# A minibinder on the helical face of FliJ

The starting design was a helical minibinder of 72 residues, set against the flagellar protein FliJ from a Gammaproteobacteria bacterium.

Target sequence: MNTSDRFKPVLKVAENREASAARKFGKSRKQQHEEEAKLKDLRNYHAEYLARFNQSASVGISASQLREYQAFIKKLETAIYEQEEVVRQSQQNTSEHKQKWTQKHIRTQSMDKAMGRIVATEQKQRDVQEQKMSDEIAQRISRSTH

Starting binder sequence: VSRRERLRRILEVLERTGFPDADPAMFMLVASKSGKSMAEQFRVARSLTPEERAILRSDPERAEALVRRLLR

Computed backbone of the complex, before any changes:
């Protein structure tokens, strides 16, 4: 069992760990995009209601209506504030998974390079051994045929 | 993006935040395209029954049908 054969399982584990980290990173990015879309839609809805509120107020509304409309708008603003925090947390989560994946990727690249060096060394050793055997055979044949 | 998908996104946020008026808020969201005044929409939202509230949370298509009926 040569050195490269003993190294292959270690490289495979690293590749599997990188692939697993890549999937987690991708999942976190998808979740982040979903939360950002929710925030965008909520902000658009809030803007629509503010416009409707201003239109109603310009025509004239009762004090009771004013309080009701403002309370609803404030509740939407509270929901937006909380969704902004969810988005920030999802962005941080994505950054953490990206960092973990990057470390796995760097590790796999380092092991790929080490494997390449091992294989190159093994080929060089085989080439040297094959040349020595060819030289010995040729020398033996030359002596025998005289 | 579809209107149904946008409604689901917003509803999820309102439910997650523990919005105490989530059902009236969902009603107002669905009713925004009704052409009715804000005063009419809020009047109906205040009087939602528990059954109507459950329909608003269950399915955007059924929620839209309910809103059309309540605002005629």

The binder's first helix lay along a largely polar stretch of FliJ that included Glu35, Lys38, Asp41 and Gln83. A loop passed the target's Lys75, and the second and third helices covered an aromatic patch formed by its Tyr45, Tyr49, Tyr69 and Phe72. All structures and binding effects here came from modelling, so experiments might show something different.

## The aromatic patch and the first helix

Predicted binding with leucine in place of the binder's Pro24 improved, making this variant the current lead. The proline had made no steady contact with FliJ, whereas leucine reached the target's Phe72, probably helping by covering that ring with a nonpolar side chain. The binder's Pro20 also met FliJ's Lys75 and its Phe42 met Tyr49, while Met28 lost a backbone hydrogen bond to Tyr49.

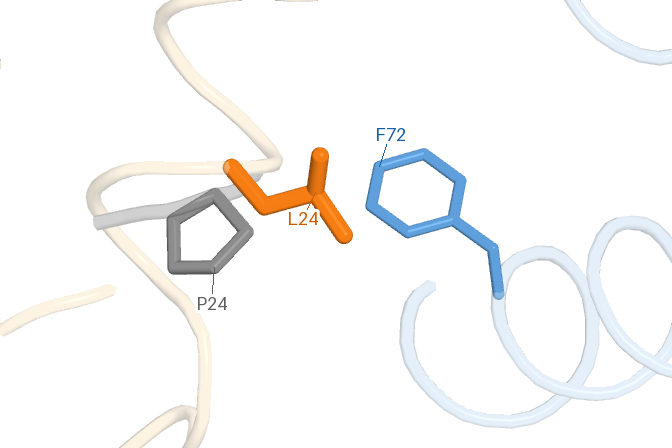
Leucine in place of Pro24 beside FliJ's Phe72, with the old side chain gray, the new one orange and target residues blue. Dashes in these pictures mark polar contacts in a single prediction; a bond that most other predictions lack is treated as absent in the text.

Versus the current lead, glutamate in place of Ile10 was predicted to bind far worse, and was dropped. Isoleucine had rested against the target's Asp41, Leu42 and Tyr45, but the variant could not be placed reliably. A carboxylate there would plausibly be both partly buried and repelled by Asp41.

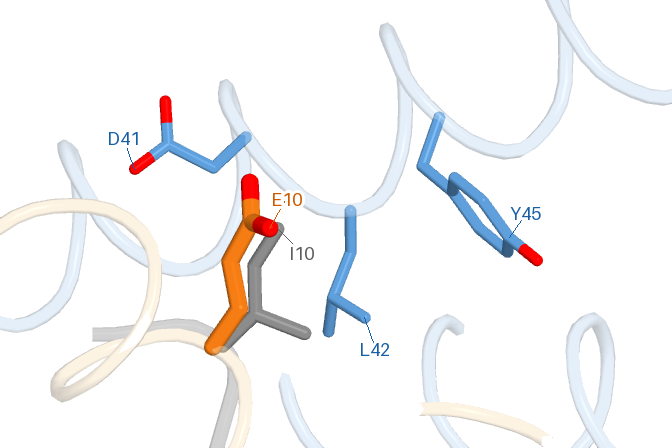
Glutamate in place of Ile10, with FliJ's Asp41, Leu42 and Tyr45.

For a variant with tyrosine in place of Asp21, histidine in place of Ser32 and glutamate in place of Arg46, computed binding strength shrank sharply. No dependable pose emerged, and the lead stood. Asp21 had formed a salt bridge with the target's Lys75, and Arg46 with its Glu68, while Ser32 had hydrogen-bonded to Glu48 and touched Arg52. Removing those charge pairs and setting glutamate opposite Glu68 looked costly, but no single change could be blamed.

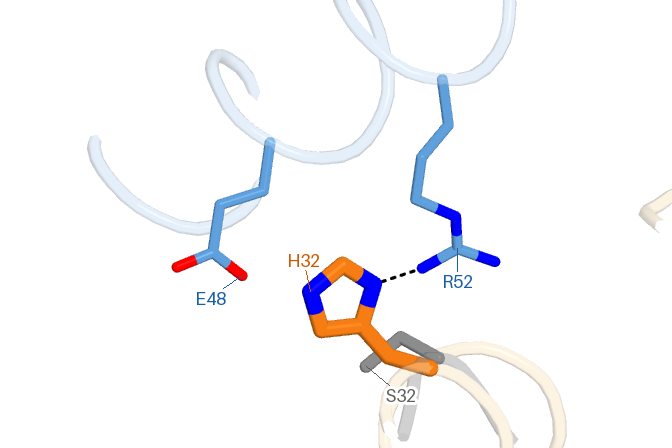
Histidine in place of Ser32, with FliJ's Glu48 and Arg52.

The variant with asparagine in place of Val13 was, in the model, a much worse binder than the current lead, and was discarded. Valine had sat against FliJ's Lys38 and Gln83, and without it the binder's position became uncertain. Those residues have polar tips but nonpolar stems, which probably suited valine better than an amide.

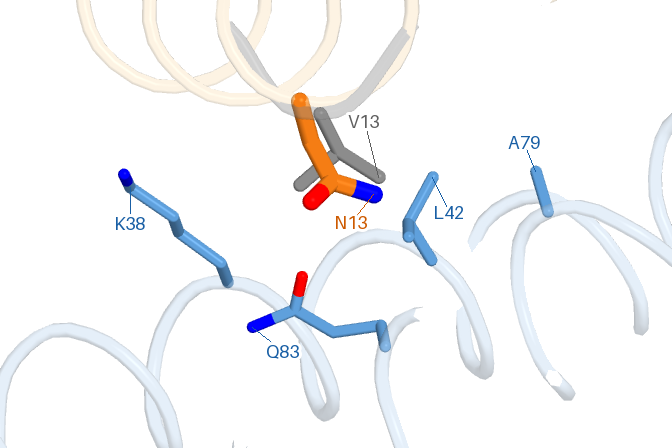
Asparagine in place of Val13, with FliJ's Lys38, Leu42, Ala79 and Gln83.

Modelled binding with leucine in place of Met28 improved, and the change was carried forward. Methionine had touched the target's Tyr49 and Phe72, while leucine kept only Phe72, so the contacts did not explain the gain. Leucine's lower flexibility may have made it cheaper to fix against the ring.

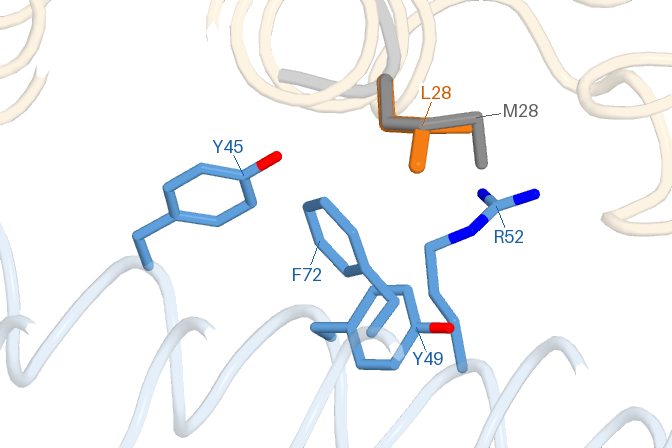
Leucine in place of Met28, with FliJ's Tyr45, Tyr49, Arg52 and Phe72.

## The loops and the helices flanking them

Histidine in place of Thr17 was predicted to bind about as well as the current lead, and was not kept. Like threonine, it lay against FliJ's Glu82, and it added a hydrogen bond to Gln83. Such a bond may only repay the cost of displacing water.

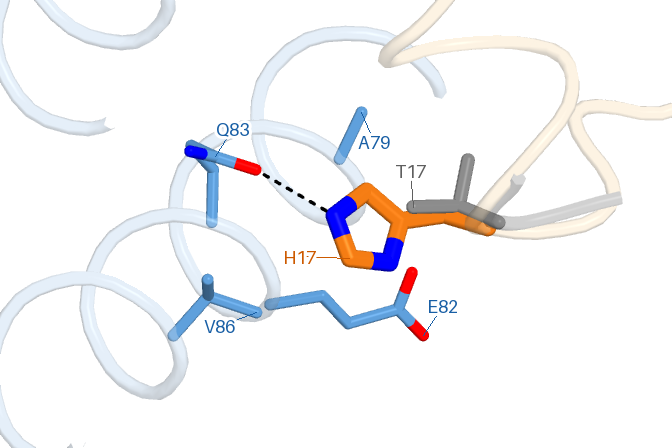
Histidine in place of Thr17, with FliJ's Ala79, Glu82, Gln83 and Val86.

With proline in place of Gly35, computed binding strength held roughly level, leaving the lead unchanged. Neither residue made steady contact with the target, and this binder loop apparently tolerated the stiffer backbone.

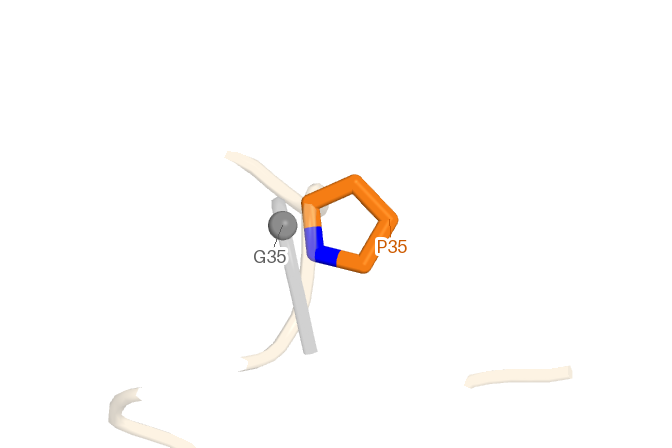
Proline in place of Gly35, with no target residue near enough to draw.

The variant with isoleucine in place of Ala25 was a worse predicted binder than the current lead, and was set aside. It still touched FliJ's Phe72 but lost alanine's backbone hydrogen bond to Tyr45. The binder's Phe19 slid from Phe72 and Leu76 toward Thr78, and Pro20 left Lys75. New contacts from the binder's Asp21 and Leu28 did not compensate, suggesting that the branched side chain crowded a tight spot.

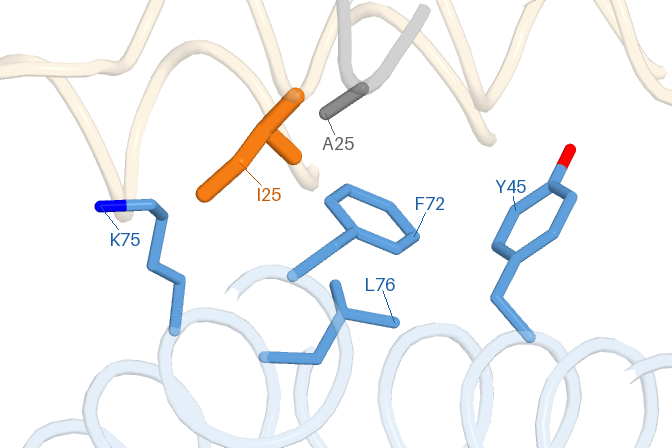
Isoleucine in place of Ala25, with FliJ's Tyr45, Phe72, Lys75 and Leu76.

Predicted binding with tyrosine in place of Phe19 deteriorated, so phenylalanine stayed. In the current lead it nestled among the target's Phe72, Lys75, Leu76 and Ala79, whereas tyrosine retained only Lys75. The binder's Pro20 also lost Lys75, though Leu28 gained Tyr49. The added hydroxyl was probably too bulky or too polar for this mostly greasy niche.

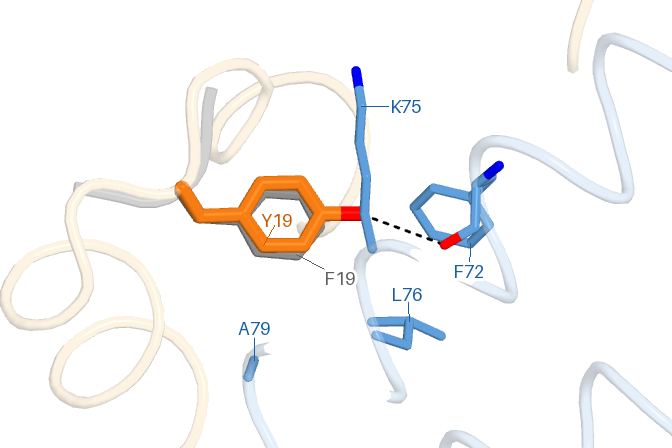
Tyrosine in place of Phe19, with FliJ's Phe72, Lys75, Leu76 and Ala79.

The next step put alanine in place of Leu29, aspartate in place of Gly35 and proline in place of Ala39. This variant was predicted to bind better than the current lead and replaced it, with all three changes kept. Ala29 still touched FliJ's Tyr45, and position 35 remained clear of the target. Pro39 gave up alanine's backbone hydrogen bond to Tyr69 and merely grazed Ser56, Ile61, Gln65 and Tyr69. A closer fit at Tyr45 or a stiffer third helix might have helped, but the contributions could not be separated.

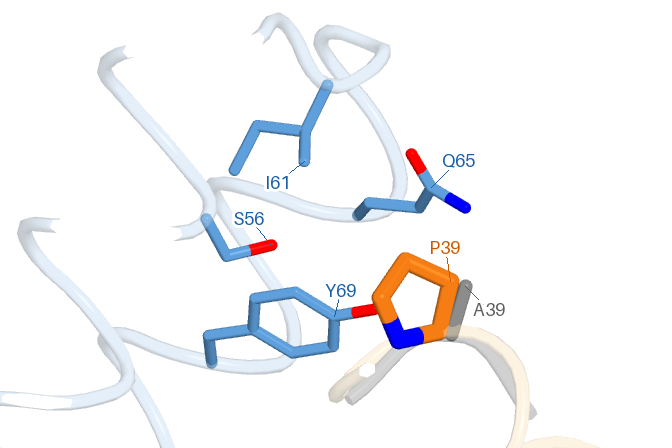
Proline in place of Ala39, with FliJ's Ser56, Ile61, Gln65 and Tyr69.

## Polar positions around the interface

For the variant with lysine in place of Glu15, modelled binding strength shrank, and glutamate was retained. Neither residue held a steady target contact, but the neighbours shifted. The binder's Arg9 left FliJ's Ala37, Glu12 stopped resting against Lys38, and Arg16 lost its salt bridge with Glu35, while binder residues Thr17 and Asp23 gained contacts. Reversing a charge on this arginine-rich helix may have disturbed its seating indirectly.

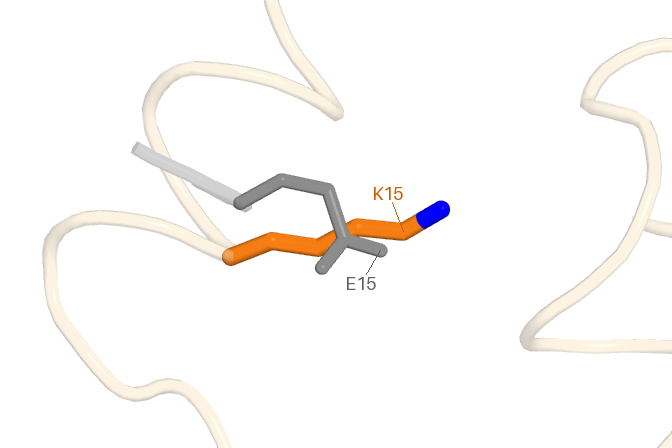
Lysine in place of Glu15, with no target residue close enough to show.

The variant with asparagine in place of Arg6 was about as good a predicted binder as the current lead, which stayed. Both side chains touched the target's Asp41, although the binder's Phe42 lost Tyr49. Arginine had formed no salt bridge there, which may explain why its charge was dispensable.

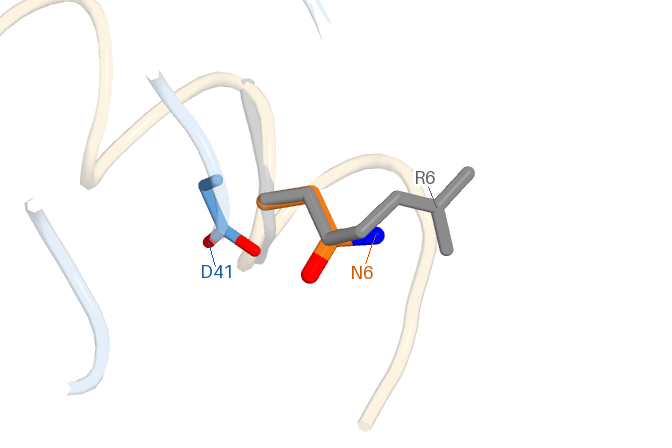
Asparagine in place of Arg6, with FliJ's Asp41.

Computed binding with glutamate in place of Ala54 remained comparable, and the change was not adopted. This position on the binder's fourth helix had no lasting contact with FliJ in either form.

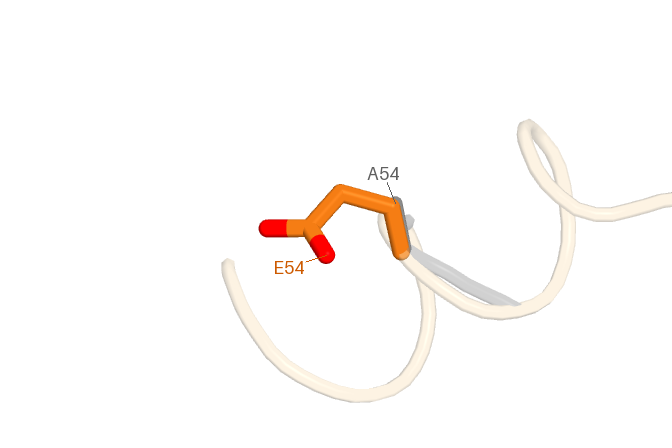
Glutamate in place of Ala54, with no target residue in drawing range.

Versus the current lead, leucine in place of Gln41 was predicted to bind about equally well, so glutamine remained. A hydrogen bond to the target's Arg52 gave way to nonpolar contact with the same residue. The binder's Val13 also gained Leu42, and its Leu28 gained Tyr45 and Tyr49. The extra packing may simply have offset the lost bond.

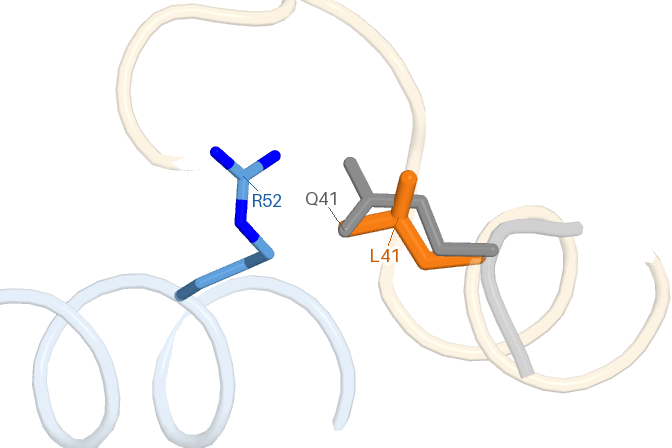
Leucine in place of Gln41, with FliJ's Arg52.

## Around Tyr45 and Tyr69

With isoleucine in place of Arg6, methionine in place of Ala31 and proline in place of Ser32, expected binding strength fell steeply, and none was kept. Ile6 still touched FliJ's Asp41. Met31 reached Tyr45 where alanine had brushed Arg52, and Pro32 only skimmed Glu48 where serine had lightly met both Glu48 and Arg52. Elsewhere, the binder's Glu12, Phe19 and Leu24 lost packing against Lys38, Ala79 and Phe72, respectively. Proline may have distorted the second helix, but it was not tested alone.

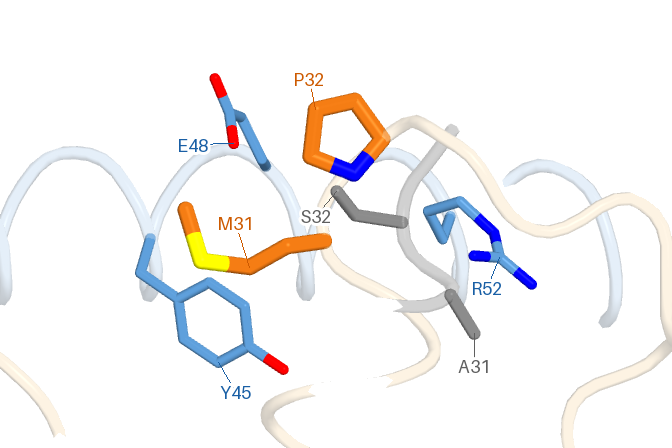
Proline in place of Ser32 and methionine in place of Ala31, with FliJ's Tyr45, Glu48 and Arg52.

The variant with tyrosine in place of Pro39 was a far worse predicted binder than the current lead, and was rejected. Proline had sat lightly near the target's Tyr69. Tyrosine turned up at a different site, touching FliJ's Lys38 and Leu42 and hydrogen-bonding to Asp41, while the binder's Phe19 lost Ala79. The large ring probably did not fit where alanine and proline had, prompting a different pose.

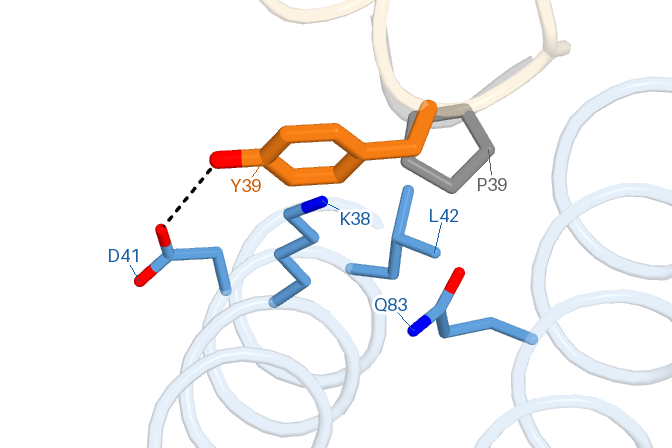
Tyrosine in place of Pro39, with the old binder laid onto the new pose and FliJ's Lys38, Asp41, Leu42 and Gln83 drawn.

Predicted binding with serine in place of Ala29 deteriorated greatly, so alanine stayed. Both touched the target's Tyr45, and the contacts offered no explanation. Since leucine and alanine had each been accommodated, the likely trouble was a poorly satisfied hydroxyl or serine's weaker preference for helices.

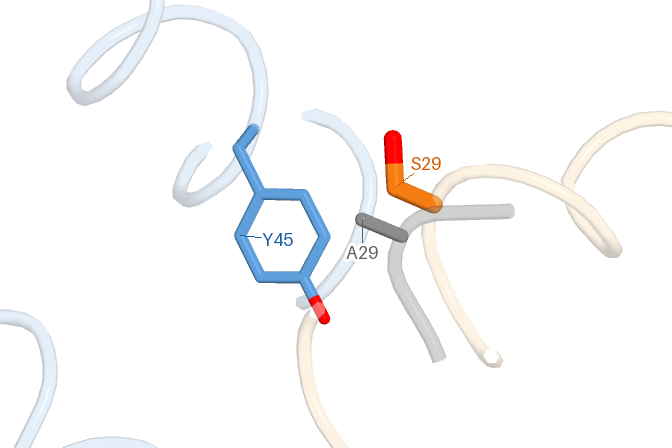
Serine in place of Ala29, with FliJ's Tyr45.

Isoleucine in place of Ala25, now tried on the updated lead, was predicted to bind far worse and was dropped again. As before, it kept FliJ's Phe72, lost the backbone hydrogen bond to Tyr45, and drew the binder's Phe19 away from Phe72 and Leu76. The binder's Ile10 also lost Tyr45. Gains elsewhere, including a backbone bond from Ala29 to Tyr45, did not offset what again looked like crowding.

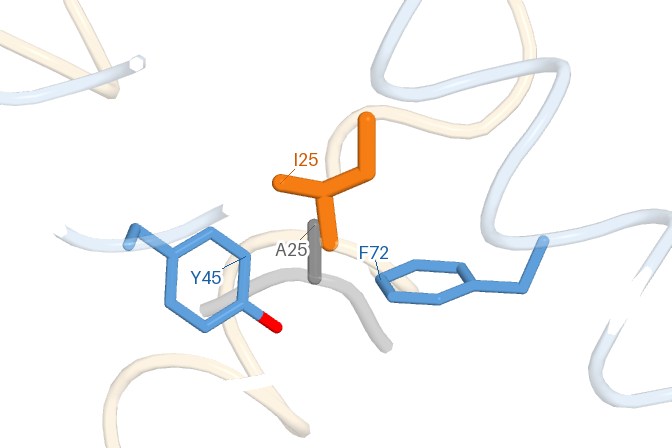
Isoleucine in place of Ala25, with FliJ's Tyr45 and Phe72.

For the variant with aspartate in place of Ala25, computed binding strength shrank drastically, and the lead stood. Alanine had fitted against the target's Tyr45 and Phe72, whereas aspartate yielded no trustworthy pose. Together with isoleucine, this suggested a site with little room, where burying a charge added a further penalty.

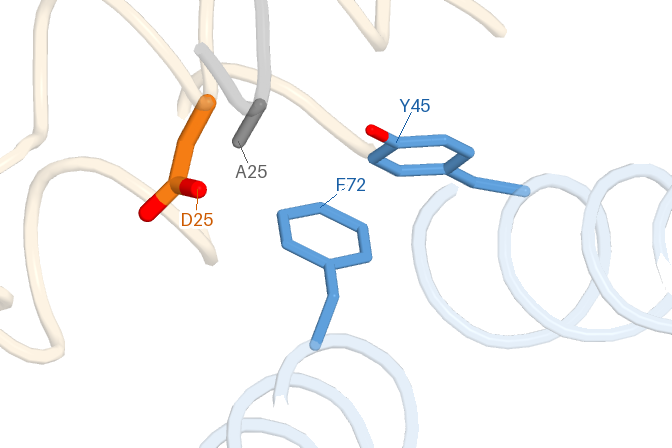
Aspartate in place of Ala25, with the variant laid onto the earlier design's pose beside FliJ's Tyr45 and Phe72.

## The whole interface

The best design overall carried Leu24, Leu28, Ala29, Asp35 and Pro39. It had a confidently modelled interface and was predicted to bind far better than the start.

Final binder sequence: VSRRERLRRILEVLERTGFPDADLAMFLAVASKSDKSMPEQFRVARSLTPEERAILRSDPERAEALVRRLLR

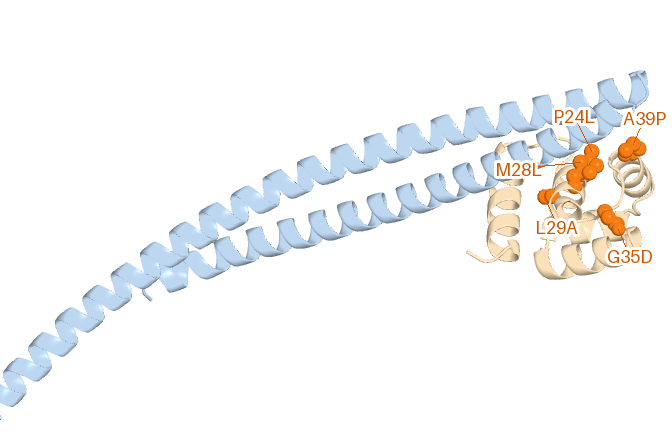
The whole final complex, with FliJ pale blue, the binder pale orange and side chains differing from the start as orange spheres.

The predictions favored a close, nonpolar fit around FliJ's Phe72 and Tyr45. On the binder, that meant leucines at 24 and 28, phenylalanine at 19, and alanines at 25 and 29, with Ile10 and Val13 seating the first helix. Met38 and Phe42 covered the target's Tyr49 and Tyr69, though neither was varied.

Around that core, the binder's Arg9, Glu12, Arg16, Asp21 and Arg46 paired with FliJ's Asp41, Lys38, Glu35, Lys75 and Glu68, respectively, but their individual worth was not isolated. Binder positions 6, 17, 35, 41 and 54 each tolerated a single change without predicted gain.

The predictions disfavored the polar replacements tried at 10, 13, 19, 25 and 29, extra bulk at 25, a large ring at 39, and a charge reversal at 15. Above all, they favored nonpolar side chains sized to the space available around FliJ's aromatic rings.